# Side-chain swaps in a minibinder against Gemella methylated-DNA--protein-cysteine methyltransferase

The target is methylated-DNA--protein-cysteine methyltransferase from Gemella, possibly just one domain of it.

Target sequence: MYYCTYKSKIGLLYLISDGESLIGCYLEGQKYFPNNIDNYYLNEELSILAKSKDWLEKYFNGENPSIDEIPLNYIGTEFRKKVWEVLKDISYGELVTYKHIAEKIAKAKGLETMSAQAVGGAVGHNPLLIFIPCHRVIGVDGSLTGYAAGLENKRFLLNLESDNNHY

Starting binder sequence: VDFIDTSKFSEKELREIFLDMFGKELSDEIFKKAVEMQRKFYKRYKGVSDEEFLKEYLKEGEDYSEEEPFFVYDESKGDFVLKRKSQ

Computed backbone of the complex, before any changes:
Amino acid sequence: MYYCTYKSKIGLLYLISDGESLIGCYLEGQKYFPNNIDNYYLNEELSILAKSKDWLEKYFNGENPSIDEIPLNYIGTEFRKKVWEVLKDISYGELVTYKHIAEKIAKAKGLETMSAQAVGGAVGHNPLLIFIPCHRVIGVDGSLTGYAAGLENKRFLLNLESDNNHY
Amino acid sequence: VDFIDTSKFSEKELREIFLDMFGKELSDEIFKKAVEMQRKFYKRYKGVSDEEFLKEYLKEGEDYSEEEPFFVYDESKGDFVLKRKSQ
């Protein structure tokens, strides 16, 4: 496992790769920050990590870089992976509810319904902060509710996208 | 309001979902109670709106977050109970 850091407007981001794909993006001090990052190799020149830093630079400059430029590899339970794949499709500057995500999961699995509470658990374990846009998921009442990197940072990202969203 | 149709998931899947949902690994005894609670409430509240469900559990004007678990394990009762914001 390889890593590098990116100094962002929300703090120090850790980027993690298996060598070919991005497998992690974490804010220093966030909930669920990986315990074993000291065992990873610092490599600022690794192609995937350099691309991911460039992607973040564009994003924080108010651009909407395509997530398709960055090969992602999900590490997690099958349920978590399904939820993260649905999150990936939320458009820049768009807001959706946990209930909306649960409805998408139900449809994808051939279920009549799915629990928003179960989905909320998986959303909170997003290993790819910003690249998988869990910050775009809110409560039905418009409340921000939760975010692994903290609600202040969630609001910052939403305001950044709102200020720069073009149809 | 939608609970989990536990008949559509393996035990392994349910344990993983419940770990995320409740924030801890459940013992076999508590896991079986969680499965039973979800199964019962899935059937009971199928087609019931969130508004109708919450009328039983919230005083007028109180907030409720649908992304939080509706149930918590109560050690004194040895079972899951409905989580209430004001009771």

Every structure and every effect on binding described here is computed rather than measured.

## D20Y/P69K

The D20Y/P69K mutant is predicted to bind far worse than the starting design, which remains the reference. In the binder's first helix, D20 forms a salt bridge with target R80 and rests against target G121 and H125, while the binder's loop residue P69 only grazes target Q117. The mutant cannot be placed reliably on the target. Trading a small, charge-paired carboxylate for a bulky neutral ring is a likely cause, though P69K may contribute.

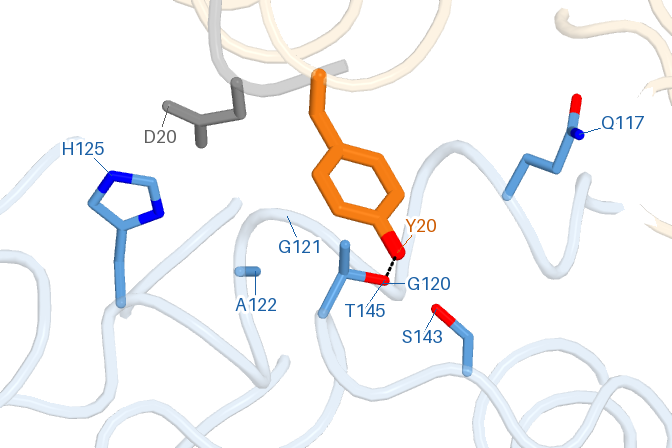
Binder swap D20Y near target Q117, G121, A122 and H125, with the old side chain gray, the new one orange and target residues blue. The close-ups each come from a single predicted structure, whose polar contacts are dashed; the text follows the consensus of the predictions, so the two can differ.

## E13N/E16D

E13N/E16D, a pair of swaps in the first helix, is expected to be a much weaker binder and is dropped. Binder E16 lies against target T77, and binder E13 just reaches target K109. With both shortened, no dependable binding arrangement emerges. Aspartate keeps the charge at position 16, so reach may matter there, but the loss of charge at 13 could also be responsible.

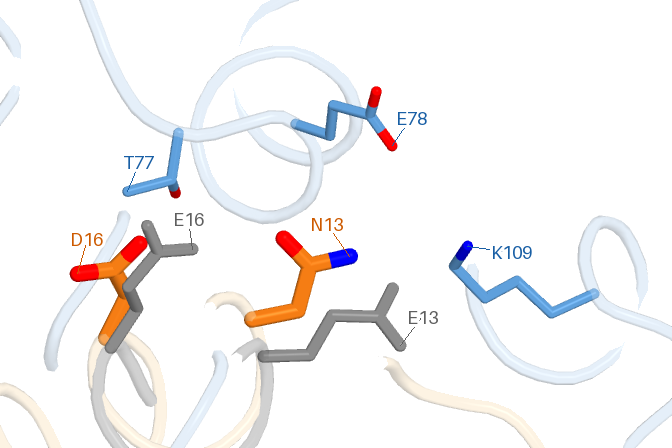
Binder swaps E13N and E16D, with target T77, E78 and K109.

## Y73F

Y73F is predicted to stabilize the complex and becomes the reference. The swap removes a hydroxyl from the binder's first strand, where neither ring makes lasting contact with the target.

The binder nevertheless shifts. Its F3 gains a backbone hydrogen bond to target T113, and its I4 moves from target A118 onto M114 and S115. Binder D2 and F9 loosen from target T113 and K109, respectively. The benefit therefore seems indirect, perhaps through better seating of the binder's N-terminal loop along the target loop.

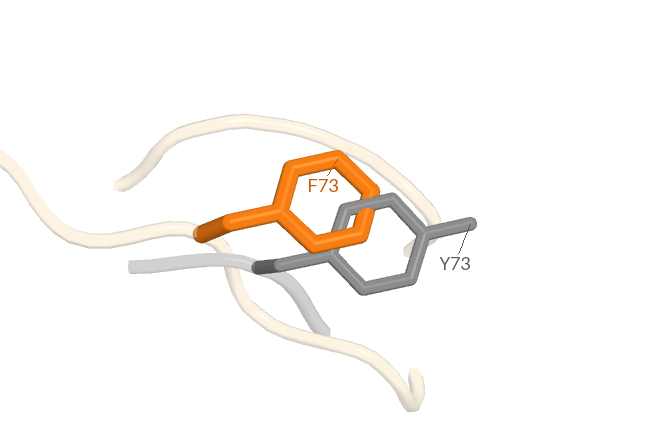
Binder swap Y73F, with no target residue near enough to show.

## M21V

With M21V, in the first helix, the design falls far behind in the prediction, so methionine stays. Binder M21 sits against target Q117 and A118 and makes a backbone hydrogen bond to Q117. Valine still touches both but loses the hydrogen bond, and binder I4 slips off target S115. A short, beta-branched residue probably fills this space less well than flexible methionine, and it is also less suited to a helix.

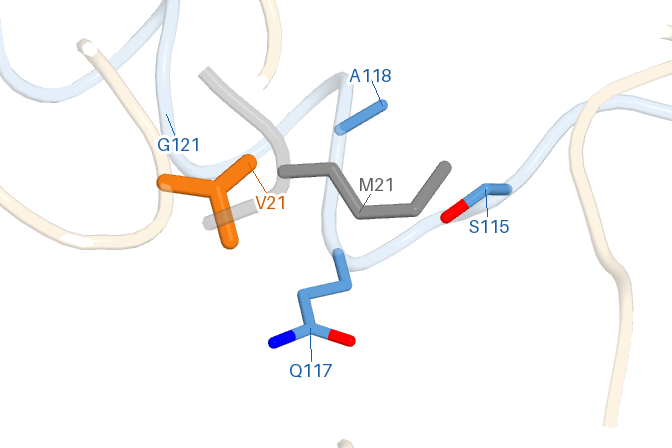
Binder swap M21V beside target S115, Q117, A118 and G121.

## D50Y

Predicted binding is essentially unchanged by D50Y, and the swap is not kept. D50, in the binder's third helix, forms a salt bridge with target K99, whereas tyrosine finds no steady partner. This ion pair apparently adds little, as is common when water competes for surface charges.

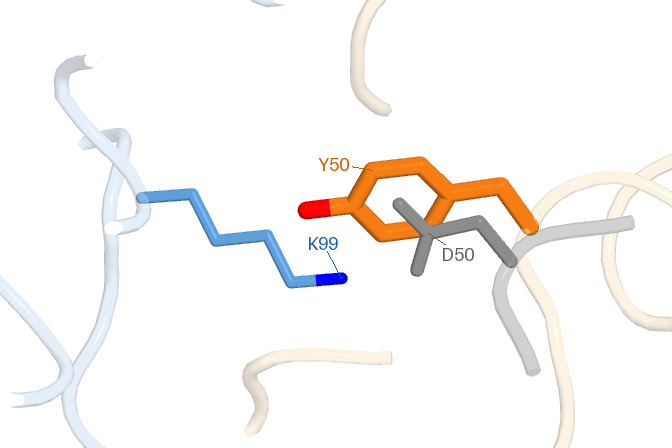
Binder swap D50Y and target K99.

## D20K/E67Y

D20K/E67Y is predicted to destabilize the complex severely, leaving the reference as it is. Binder D20 now nestles among target F79, R80, A118, G121 and A122, still paired with R80, while the binder's loop residue E67 only brushes target D141. The mutant has no convincing placement, plausibly because lysine puts a positive charge beside the target's arginine. Both mutants that remove D20 fare very poorly, although each carries a second swap.

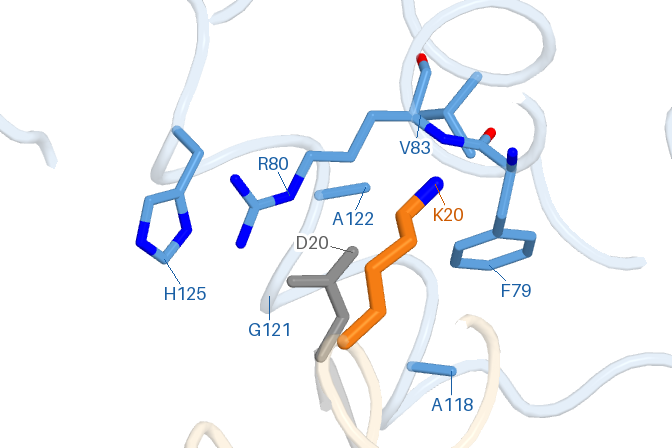
Binder swap D20K laid onto the reference pose, among target F79, R80, A118, G121, A122 and H125.

## D2S/F22V

The D2S/F22V mutant underperforms in silico and is set aside. Binder D2, in the N-terminal loop, has only glancing contacts, and serine replaces them with hydrogen bonds to the backbone of target M114 and A116. In the first helix, valine gives up the light touch of binder F22 on target Q117.

Some packing appears elsewhere, but binder F3 loses its hydrogen bond to target T113, and binder D20 loses its packing against target F79 and A118. New hydrogen bonds may not repay the disturbance of existing contacts.

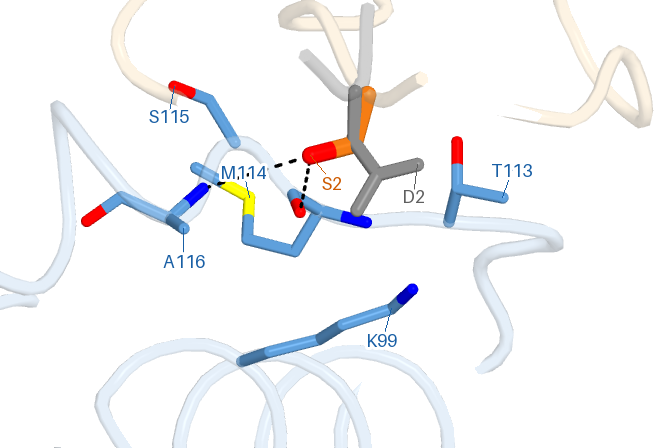
Binder swap D2S near target K99, T113, M114, S115 and A116.

## F71Y

Adding a hydroxyl to the first strand through F71Y gives a mutant predicted to bind worse, so F71 is retained. The backbone hydrogen bond from binder position 71 to target Q117 disappears. So do the bond from binder F3 to target T113 and the packing of binder D20 against target F79 and R80. Binder D2, I4 and F9 regain contacts they had in the starting design, which suggests that the hydroxyl partly undoes the shift brought by Y73F.

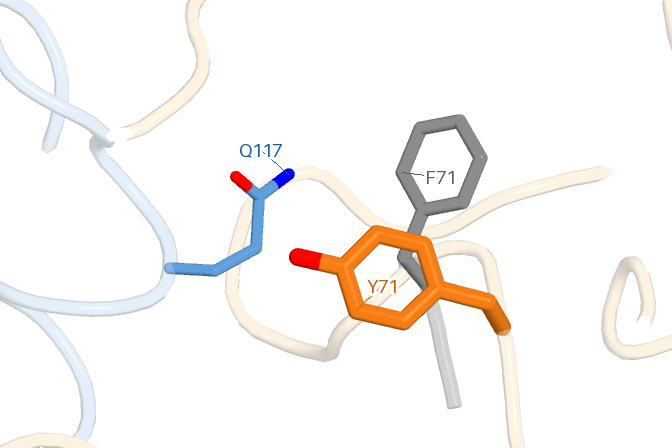
Binder swap F71Y next to target Q117.

## I4Y

I4Y comes out behind in the prediction and is not carried forward. In the binder's N-terminal loop, tyrosine lies against target M114 and S115, as isoleucine does. Around it, binder F9 moves from target M114 to K109, and binder I17 picks up M114. The larger ring may crowd a hydrophobic cluster that an aliphatic side chain fits better.

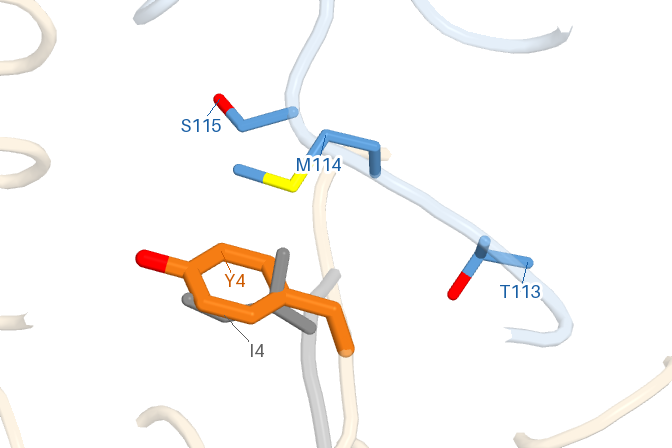
Binder swap I4Y, with target T113, M114 and S115.

## F22P/F71Q

F22P/F71Q is expected to be a far weaker binder, and the reference holds. Both binder positions adjoin target Q117, F22 through a faint contact and F71 through a backbone hydrogen bond. The prediction finds no trustworthy bound position for the mutant. Proline lacks the amide hydrogen used in helical bonding, so distortion of the first helix is a reasonable suspect, though its effect is not isolated.

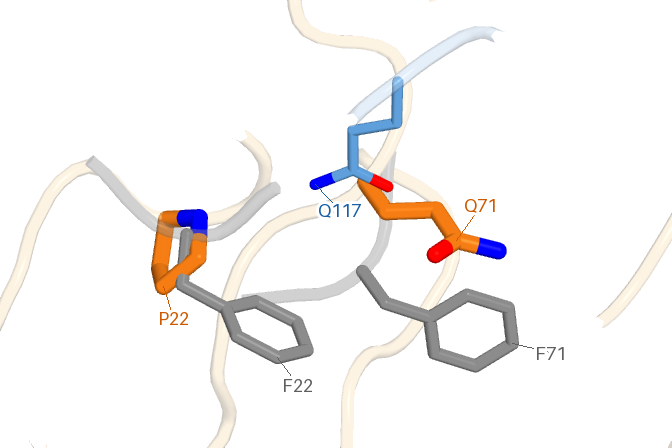
Binder swaps F22P and F71Q laid onto the reference pose, near target Q117.

## E66F/F71Q

The E66F/F71Q mutant is predicted to destabilize the complex and is discarded. The binder's loop residue E66 skims target D141, and phenylalanine there has no stable contact. Binder Q71 keeps the backbone hydrogen bond to target Q117. Despite some new packing, binder F3 again loses its bond to target T113, and binder D20 its packing against target F79 and R80. These losses echo F71Y, hinting that phenylalanine at 71 helps position the rest of the interface.

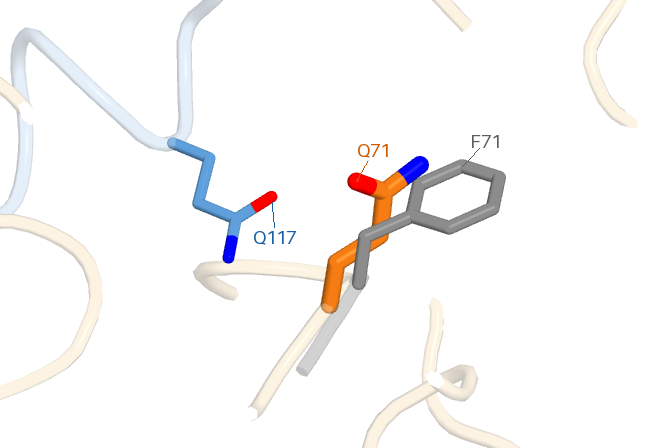
Binder swap F71Q beside target Q117.

## K46V/E66G

K46V/E66G, which alters two loop positions, outperforms the reference in silico, and both swaps are carried forward with Y73F. Binder K46 gives up a salt bridge with target E112, leaving valine only marginally in touch with target E112 and T113. Glycine at binder position 66 makes no lasting contact. The contacts do not explain this gain.

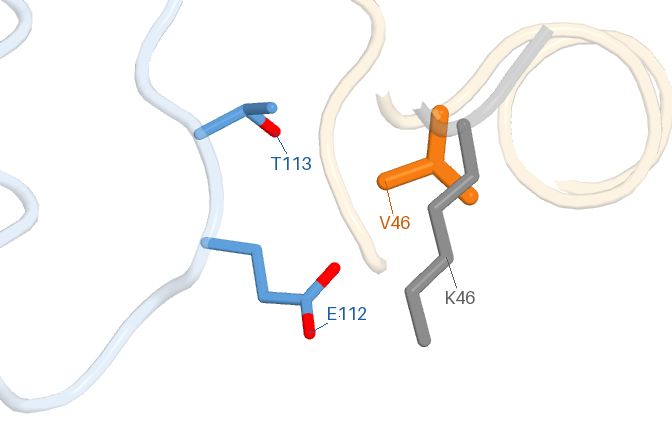
Binder swap K46V near target E112 and T113.

## I4L/V46K

I4L/V46K comes out about level in the prediction, so the reference keeps I4 and V46. Leucine holds on to target M114 but not S115. The restored lysine re-forms its salt bridge with target E112, which also gains a hydrogen bond from binder Y42. Either these polar contacts are worth little, or they offset a cost at position 4.

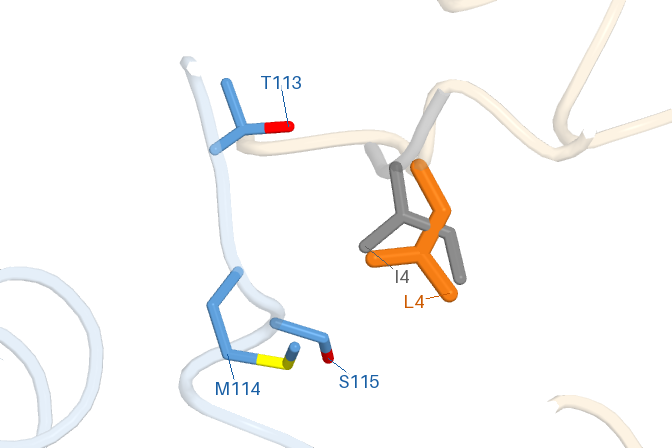
Binder swap I4L alongside target T113, M114 and S115.

## Y42F/G66E

The Y42F/G66E mutant is predicted to bind about as well as the reference and is not adopted. In the binder's second helix, Y42 lightly touches target E112 and T113, while phenylalanine settles more fully against E112. Glutamate at binder position 66 has no steady partner, just like glycine. Unless their effects cancel, neither the hydroxyl nor the glycine seems essential.

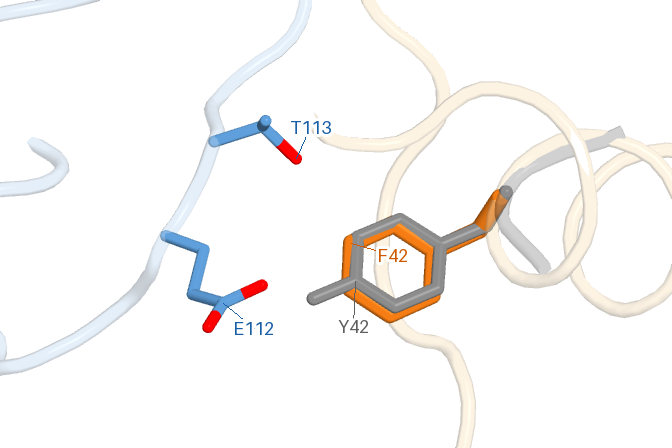
Binder swap Y42F, with target E112 and T113.

## R39E/E67L

R39E/E67L is expected to be a stronger binder and takes over as the reference. Neither binder position 39, in the second helix, nor 67, in a loop, holds a contact with the target before or after. Altered charge distribution or local folding might help, but the contacts offer no explanation.

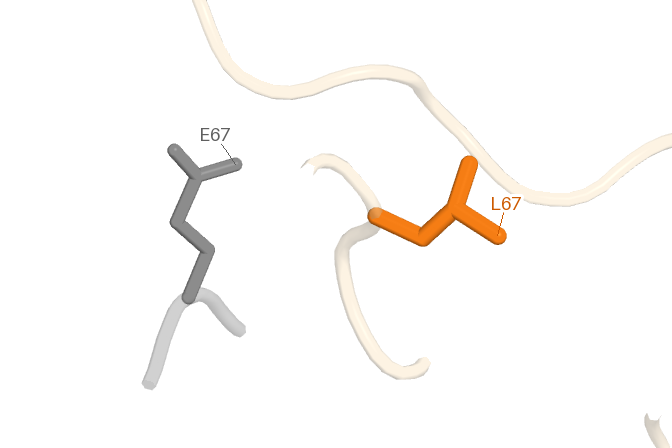
Binder swap E67L, with the old binder laid onto the new pose and no target residue close enough to draw.

## M21V in the updated reference

In this background, M21V is predicted to bind far worse and is rejected. Valine keeps both the packing against target Q117 and A118 and, this time, the backbone hydrogen bond. However, binder I4 leaves target M114, binder Y42 leaves target E112, and binder E16 loses a hydrogen bond to the backbone of target F79. Loss of the Q117 bond thus cannot explain both M21V results. More likely, methionine's shape supports the seating of the whole binder.

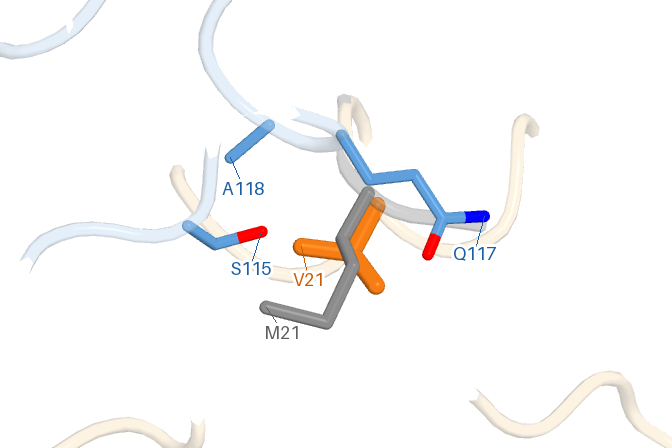
Binder swap M21V near target S115, Q117 and A118.

## The resulting design

The best design carries R39E/K46V/E66G/E67L/Y73F. It is predicted to bind far better than the start, and its interface is modelled with confidence.

Final binder sequence: VDFIDTSKFSEKELREIFLDMFGKELSDEIFKKAVEMQEKFYKRYVGVSDEEFLKEYLKEGEDYSGLEPFFVFDESKGDFVLKRKSQ

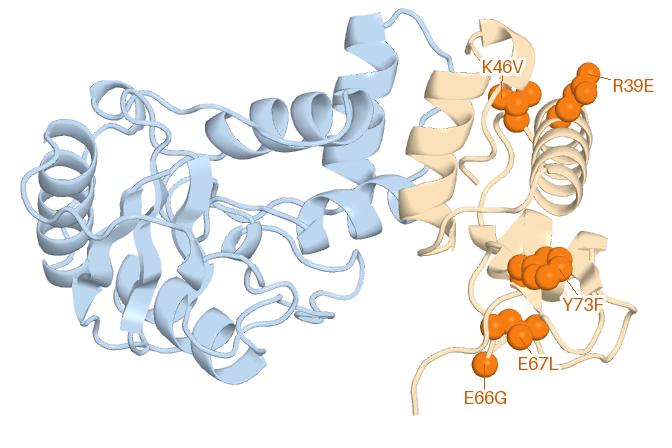
The whole final complex, with the target pale blue, the binder pale orange and side chains that differ from the start as orange spheres.

## What this target wants from a binder

The predictions favor keeping the binder's first helix as it is. A small acid at 20 pairs with target R80 and fits against target A118, G121 and A122. Methionine at 21 covers target Q117 and A118, and is the preference best supported by single swaps. Glutamate at 16 reaches the backbone of target E78 and F79, while hydrophobic I17, which no mutant tests, also meets F79.

The binder's N-terminal loop provides a second patch. D2 and F3 hydrogen-bond to target A116 and T113, respectively, and aliphatic I4, together with K8 and F9, covers target L111, M114 and S115. Binder F70 and F71 engage target Q117, with phenylalanine favored at 71 and at nearby 73. Tyrosine or phenylalanine at binder position 42 appears acceptable against target E112.

The predictions disfavor valine at binder position 21 and tyrosine at 4 or 71. Paired swaps also argue, less directly, against a bulky or positive residue at 20, shorter residues at 13 and 16, proline at 22 and glutamine at 71. Salt bridges to target K99 and E112 look dispensable. None of the retained swaps makes a steady target contact in the final design, so the favored approach is to preserve the contacting core and vary the positions around it.